Q: My target is the carrier domain of the highly reducing polyketide synthase ATEG_07659 from Aspergillus terreus: AAARCVGDAIATKLADIFMVPVDDIDLSKPPSAYGVDSLVAVELRNMLVLQAACDVSIFSILQSASLAALALDVVAKS

The starting binder is this nanobody: EVQLVESGGGLVQTGDSLRLSCAASGSTSSIVATAWFRQAPGKQRELVARVESDDSTGYADFAKVRFTISRDTAKQTVYLQMSSLRPEDTAVYYCAVVALRRIYWGQGTQVTVSS

Folding the sequences together gives this model.
């Protein structure tokens, strides 16, 4: 249902967590570029479970090569 | 807005090779990653391979040895070279791109591998 909007959802959630404009979130960058740690990854996972019905592991989020790669992985599992 | 057209699918025999193409048009400068997915009848869609704007790649375990993703930026086209095809590779293959914050999909191309 939200497969094509997963990238927007990730960007919006990170922008909210780090209190930056959503336009500053570049999906070509890894989560670590924005300071995503295990606590932030839990918030991301919770959002993805609720909005995309996708139960990605915290480890998978932290190890993503880029936020775009994460979005593609979410689509694959939803 | 990005439009994707897949091509190169068809009926082949076990052991054959095929090259799938994904041609992108529209706002292609906004593309940050391209991926191939596949879906067999009655099964969930699965990621096959991805390539990012810096040419880094990722592959599903089943694809690591037999499939290669590559990019031709001059033609705005991404390829999936499939070799040593098996009946279990039979599926509709879809191209998808992440452009800015959205995922755009092609209509798919059928690959059928007979024994």
């Amino acid at each position: 249902a939200a497969a094509r909007c997963v990238g927007d959802a990730i960007a919006t959630k990170l922008a909210d967590i780090f209190m930056v404009p959503v336009d500053d979130i570049d999906l070509s960058k890894p989560p670590s570029a924005y300071g995503v740690d295990s606590l932030v990854a839990v918030e991301l996972r919770n959002m993805l479970v609720l909005q995309a019905a996708c139960d990605v592991s915290i480890f998978s989020i932290l190890q993503s090569a880029s936020l775009a790669a994460l979005a593609l992985d979410v689509v694959a599992k939803s | 807005e990005v439009q994707l057209v897949e091509s190169g699918g068809g009926l082949v025999q076990t052991g054959d090779s095929l090259r799938l193409s994904c041609a992108a048009s529209g706002s292609t400068s906004s593309i940050v990653a391209t991926a191939w997915f596949r879906q067999a009848p009655g099964k969930q869609r699965e990621l096959v391979a991805r390539v990012e704007s810096d040419d880094s790649t990722g592959y599903a375990d089943f694809a690591k040895v037999r499939f290669t993703i590559s990019r031709d930026t001059a033609k705005q086209t991404v390829y999936l070279q499939m070799s040593s095809l098996r009946p279990e590779d039979t599926a509709v293959y879809y191209c998808a791109v992440v452009a800015l914050r959205r995922i755009y999909w092609g209509q798919g191309t059928q690959v059928t591998v007979s024994s």

How does it sit on the target?

A: All structures and outcomes here are computed predictions, not experimental measurements. Numbering runs sequentially along each chain, without an antibody scheme.

The binder covers a largely nonpolar helical patch formed by the target's A68, A69, A71, L72, V75 and A76. It uses A35 in CDR1, R50 in CDR2, V98 and I103 in CDR3, and framework residues F37 and W105. Around that patch, binder V32 rests on target S28, binder E52 hydrogen-bonds to target S66, and binder R45 to the backbone of target V75. In CDR3, R101 and R102 both engage target D8.

Q: Does the R101->Y variant hold on to the target more tightly?

A: Seemingly not; its predicted grip loosens greatly. Binder R101 lies against target D8, A11, V22 and L27, with a backbone hydrogen bond to D8. With tyrosine, the binder has no reliable placement. A rigid, neutral ring may be a poor replacement for a flexible, positive chain beside an aspartate.

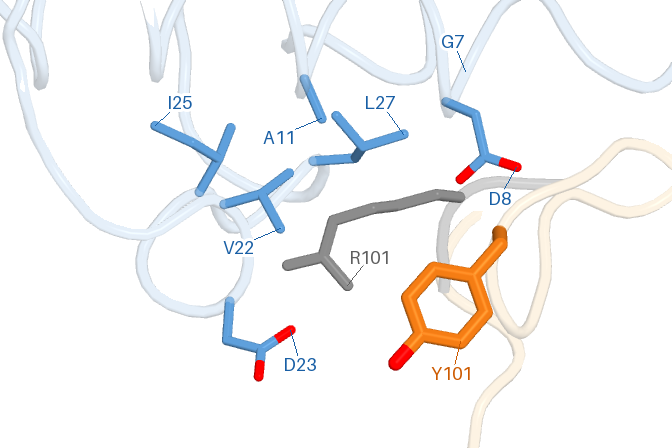
R101->Y overlaid on the earlier pose, with the old side chain gray, the new one orange, and target residues including D8, A11 and V22 blue. The close-ups each come from a single predicted structure, whose polar contacts are dashed; the text counts only contacts that most of the models share.

Q: Can you tell me whether I103->R improves or worsens binding?

A: It worsens predicted binding sharply. Binder I103 sits against target A71 and V75, and its backbone hydrogen-bonds to that of target R4. The variant's pose is uncertain, but arginine would plausibly bring an unwelcome charge to this nonpolar spot.

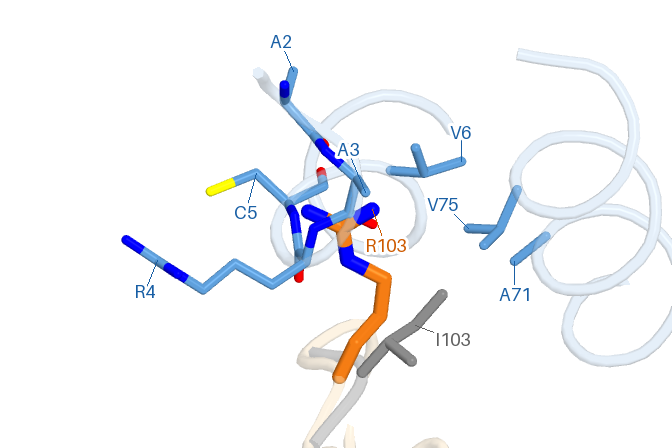
I103->R overlaid on the earlier pose, near target R4, A71 and V75.

Q: Is R50->M likely to gain or lose affinity?

A: It is predicted to lose a great deal. Binder R50 leans on target A69 and L72, and no dependable arrangement emerges with methionine, even though it looks suited to those nonpolar neighbours. The contacts don't explain this loss.

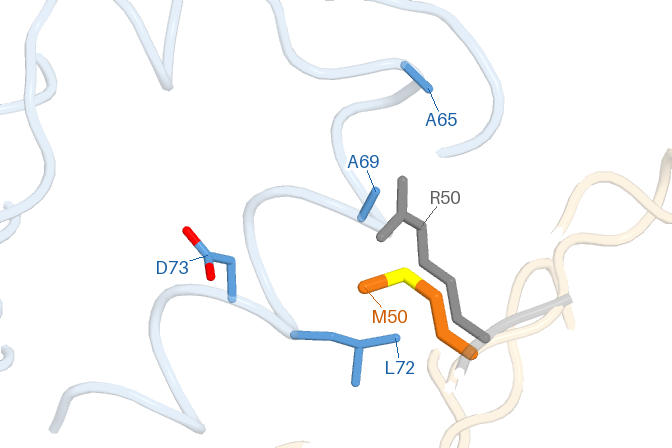
R50->M beside target A69, L72 and D73.

Q: Does the nanobody bind better with R50->Q?

A: No, it is expected to bind far worse. Polar glutamine also leaves the binder without a clear position over target A69 and L72. Both replacements are shorter than arginine and neutral, so reach or charge may matter, perhaps because target D73 is nearby.

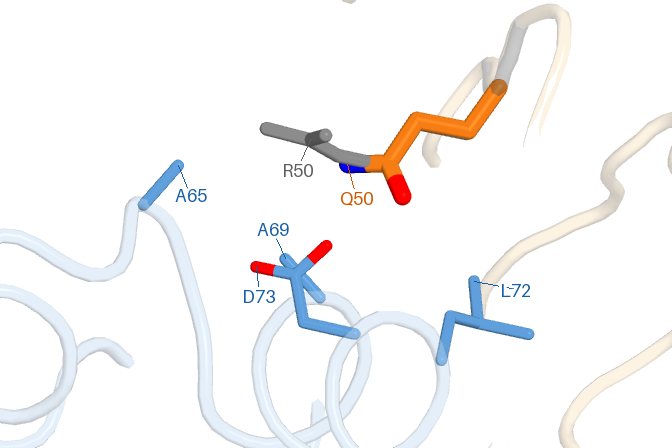
R50->Q superposed on the earlier pose, with target A69, L72 and D73.

Q: Is I103->V a gain-of-affinity substitution?

A: No, it reduces predicted affinity, though less drastically than arginine. Valine keeps the branched, nonpolar character but is a carbon smaller, and the pose becomes doubtful. Isoleucine's extra reach may help it meet target A71 and V75.

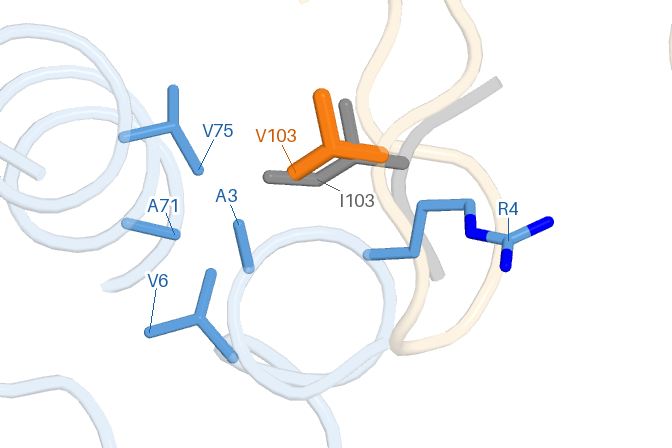
I103->V next to target R4, A71 and V75.

Q: Is a design with R102->D and I103->S worth synthesizing for tighter binding?

A: No, it is predicted to bind much worse. Binder R102 touches target C5 and forms a salt bridge with target D8, which aspartate could repel. Serine removes most of the nonpolar bulk facing target A71 and V75. The complex is poorly defined, and the two effects cannot be separated.

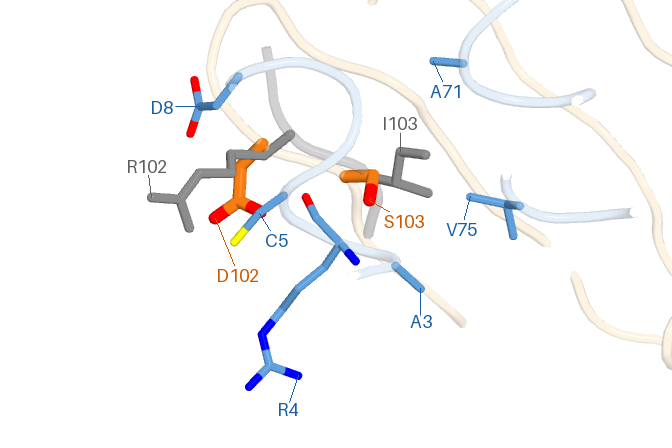
R102->D and I103->S overlaid on the earlier pose, near target C5, D8, A71 and V75.

Q: Does L100->G give a tighter hold?

A: Seemingly not; the modelled hold is far weaker, with no settled pose. Binder L100 only grazes target L27, so direct contact explains little. Glycine may make CDR3 too flexible to present its neighbours well.

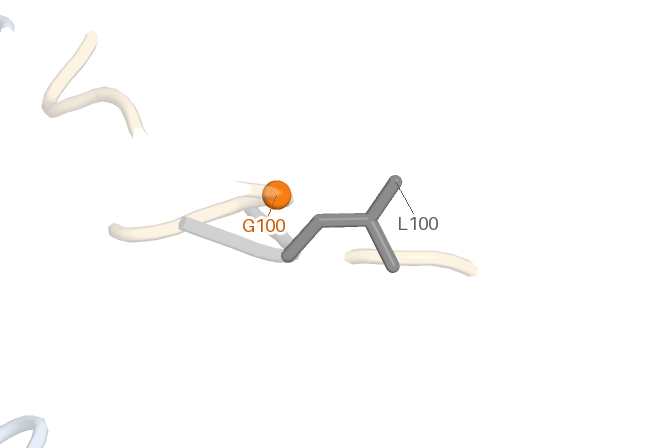
L100->G overlaid on the earlier pose, with no target residue close enough to draw.

Q: Does V98->F improve or worsen binding?

A: It worsens it greatly in the prediction. Binder V98 nestles against target A68 and L72, whereas the phenylalanine design cannot be placed with confidence. The ring is probably too large for that space.

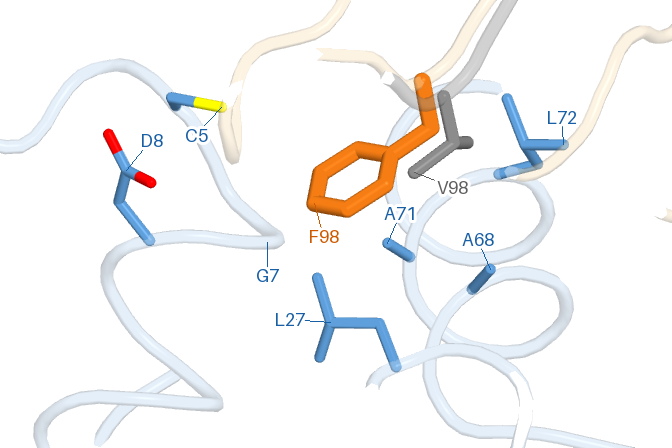
V98->F among target L27, A68, A71 and L72.

Q: How would you assess A33->I together with V98->L?

A: A large loss of affinity is predicted. Binder A33, in CDR1, brushes target A68 and L72, the same pair that binder V98 rests on. Enlarging both side chains leaves no convincing fit, possibly through crowding, though neither can be blamed individually.

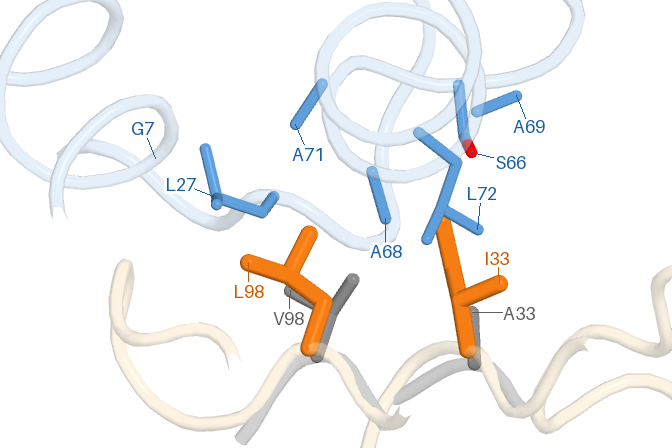
A33->I and V98->L superposed on the earlier pose, by target A68 and L72.

Q: Is binding better with R102->I?

A: No, predicted binding is worse. Arginine's contact with target C5 and salt bridge with target D8 disappear, and isoleucine finds no lasting contact of its own. The cost plausibly comes from giving up those interactions with nothing in return.

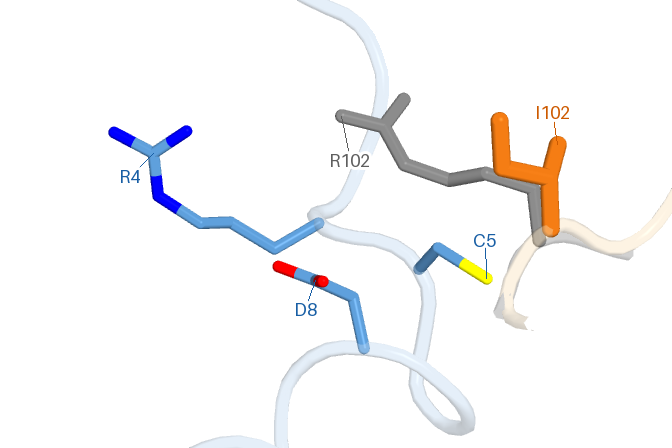
R102->I beside target R4, C5 and D8.

Q: Do R102->V and I103->G together raise affinity?

A: No, computed affinity falls steeply, and the binder's position is unresolved. Valine cannot form the salt bridge to target D8, and glycine offers no side chain to target A71 and V75. Either loss could contribute.

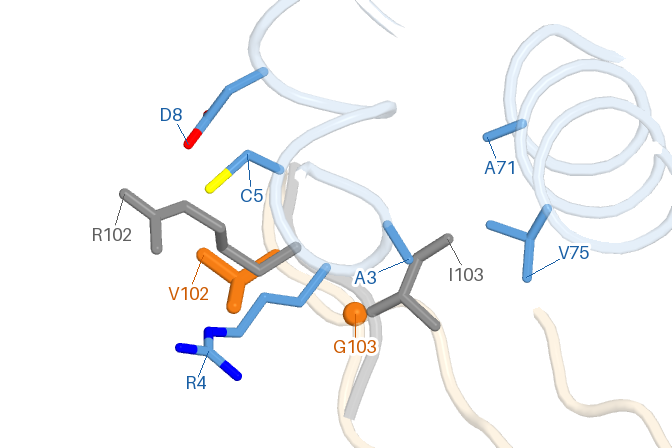
R102->V and I103->G laid onto the earlier pose, with target C5, D8, A71 and V75.

Q: Would V98->T be worth making if I want tighter binding?

A: No, it is expected to bind far worse and has no trustworthy pose. Threonine is nearly valine's shape, with a hydroxyl replacing one methyl. That suggests the contact with target A68 and L72 depends on nonpolar character as well as size.

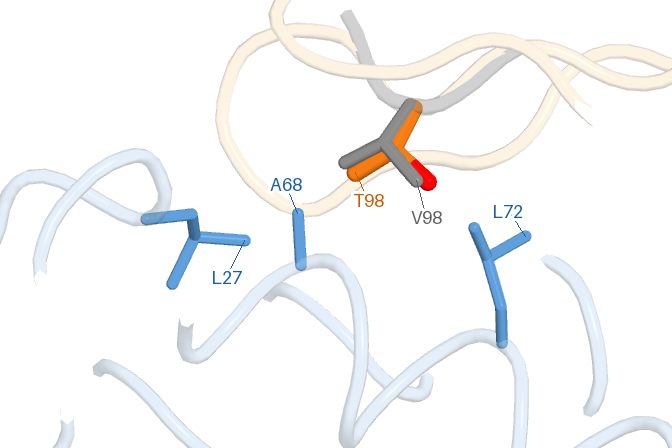
V98->T overlaid on the earlier pose, near target L27, A68 and L72.

Q: Does the I103->W variant grip more tightly?

A: Seemingly not; its predicted grip is much looser. Isoleucine's fit against target A71 and V75 gives way to an uncertain arrangement. Since smaller valine and larger tryptophan both lose ground, being hydrophobic appears insufficient without a matching shape.

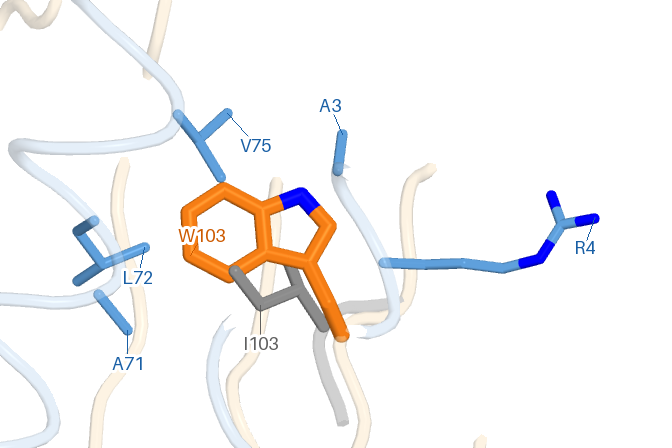
I103->W superposed on the earlier pose, by target A71, L72 and V75.

Q: Can you tell me whether L100->R with R102->L improves or worsens binding?

A: The pair improves predicted binding greatly. This becomes the best design so far, and both substitutions carry forward.

The contacts don't readily explain the gain. Binder R100 only skims target L27, as leucine did, while binder L102 trades arginine's contacts with target C5 and D8 for a light touch on target R4. Binder I103 loses its backbone bond to target R4 and its close fit on target V75. Binder R101 no longer rests on target L27, though it now forms salt bridges with target D8 and D23. Moving the positive charge along CDR3 may suit the loop, but neither substitution can take the credit alone.

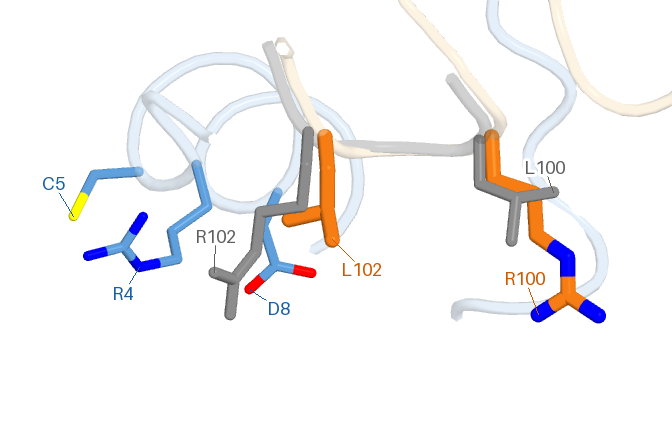
L100->R and R102->L with target R4, C5 and D8.

Q: On that design, is I103->S likely to gain or lose affinity?

A: It is predicted to lose heavily. Binder I103 now makes only glancing contact with target A3, R4, A71 and V75, yet small, polar serine leaves the binder with no clear placement. Even loosely seated, isoleucine may fill space or support the loop.

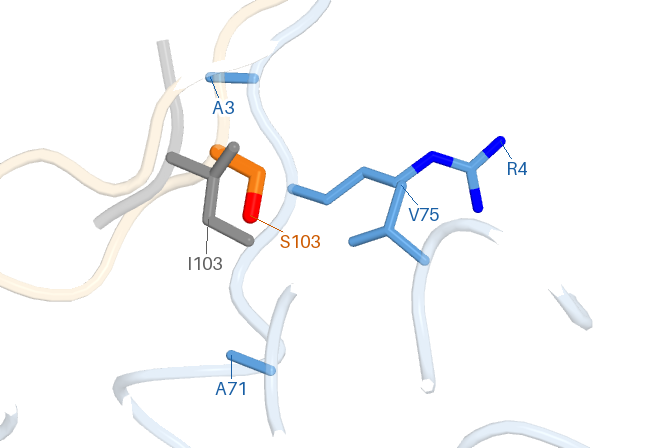
I103->S among target A3, R4, A71 and V75.

Q: Does it bind better with V98->A and R101->V?

A: No, far worse by prediction, and the pose is unreliable. Alanine offers less surface to target A68 and L72, while valine cannot reproduce arginine's salt bridges to target D8 and D23. Both are plausible costs, and their shares are unknown.

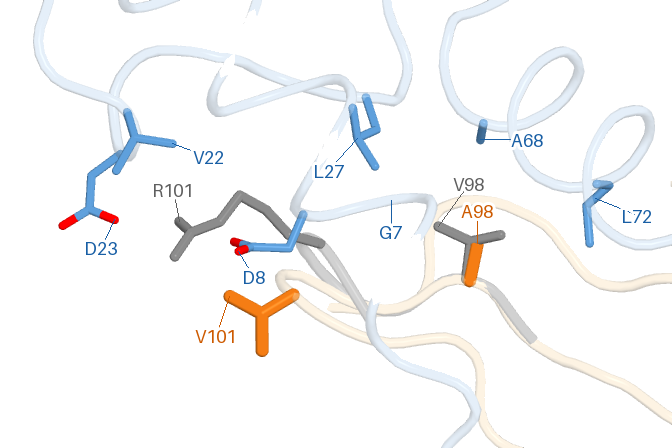
V98->A and R101->V laid onto the earlier pose, near target D8, D23, A68 and L72.

Q: Is R101->K a gain-of-affinity substitution?

A: Yes, predicted affinity improves, and K101 joins R100 and L102 in the best design so far. Lysine keeps the backbone bond to target D8 and the contacts with target D8, A11 and V22. It gives up both salt bridges, but lies against target I25 and L27 and hydrogen-bonds to the I25 backbone. Binder I103 also regains its backbone bond to target R4. Lysine's compact charged tip may fit this site better than arginine's broad, flat one.

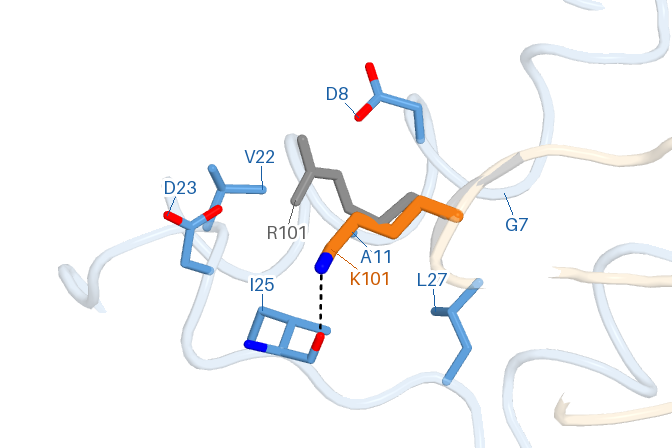
R101->K among target D8, A11, V22, D23, I25 and L27.

Q: Is adding I103->Y worth a synthesis, if tighter binding is my goal?

A: No, modelled binding is far worse. Binder I103 rests on target A71 with its backbone bonded to target R4, and tyrosine yields no dependable pose. As with tryptophan, an aromatic ring probably takes too much room.

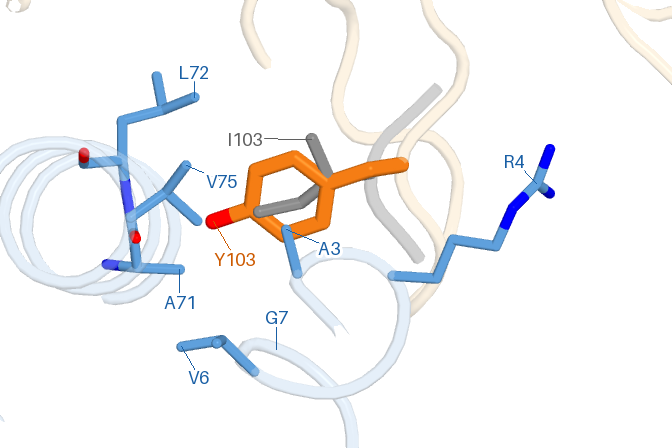
I103->Y beside target R4, A71, L72 and V75.

Q: Does a design with L102->R and I103->R hold on more tightly?

A: Seemingly not; its predicted hold weakens greatly. In the best design so far, binder L102 meets target C5 and binder I103 meets target A71. With two arginines, the placement is doubtful. I103->R was damaging alone in the starting design, so it may be responsible here too, but L102->R could contribute.

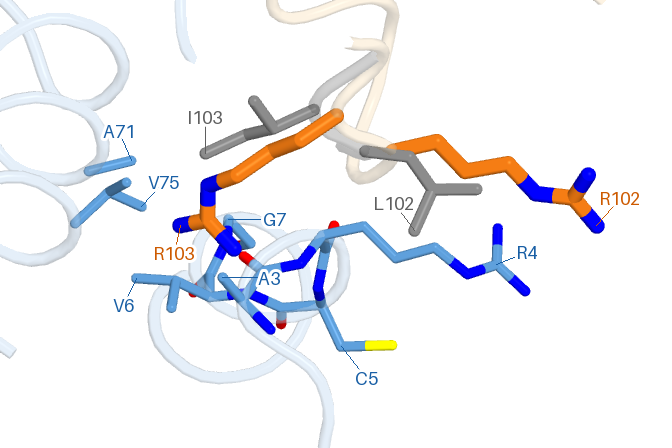
L102->R and I103->R overlaid on the earlier pose, near target R4, C5 and A71.

Q: Which design comes out best overall?

A: The one carrying L100->R, R101->K and R102->L. It is predicted to bind far better than the start, and its interface is modelled with confidence. Its sequence is: EVQLVESGGGLVQTGDSLRLSCAASGSTSSIVATAWFRQAPGKQRELVARVESDDSTGYADFAKVRFTISRDTAKQTVYLQMSSLRPEDTAVYYCAVVARKLIYWGQGTQVTVSS

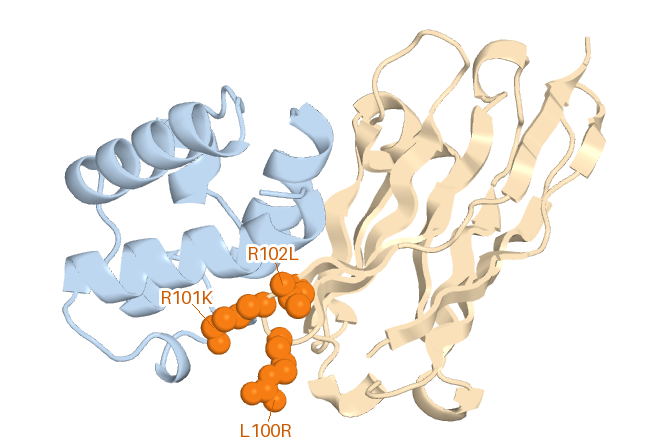
The whole final complex, with the target pale blue, the binder pale orange, and the side chains from L100->R, R101->K and R102->L as orange spheres.

Q: What does this target want from a binder?

A: The predictions favor closely fitted nonpolar side chains over the target helix bearing A68, A71, L72 and V75. That means valine at binder position 98 and isoleucine at 103, with arginine at 50 alongside. Binder A35, F37 and W105 cover the same patch, while V32, R45 and E52 add contacts around it, though alternatives to these six are untested.

Near target D8, V22 and I25, they favor a long, flexible, positive side chain at binder position 101, with lysine ahead of arginine. The backbones of binder residues 101 and 103 bond to target D8 and R4. Binder R100 and L102 are favored as a pair, so a salt bridge from position 102 is not essential.

On the binder, the predictions argue against glycine at 100, tyrosine at 101, isoleucine alone at 102, and methionine or glutamine at 50. They also disfavor bulky or polar residues at 98, and smaller, aromatic or charged ones at 103.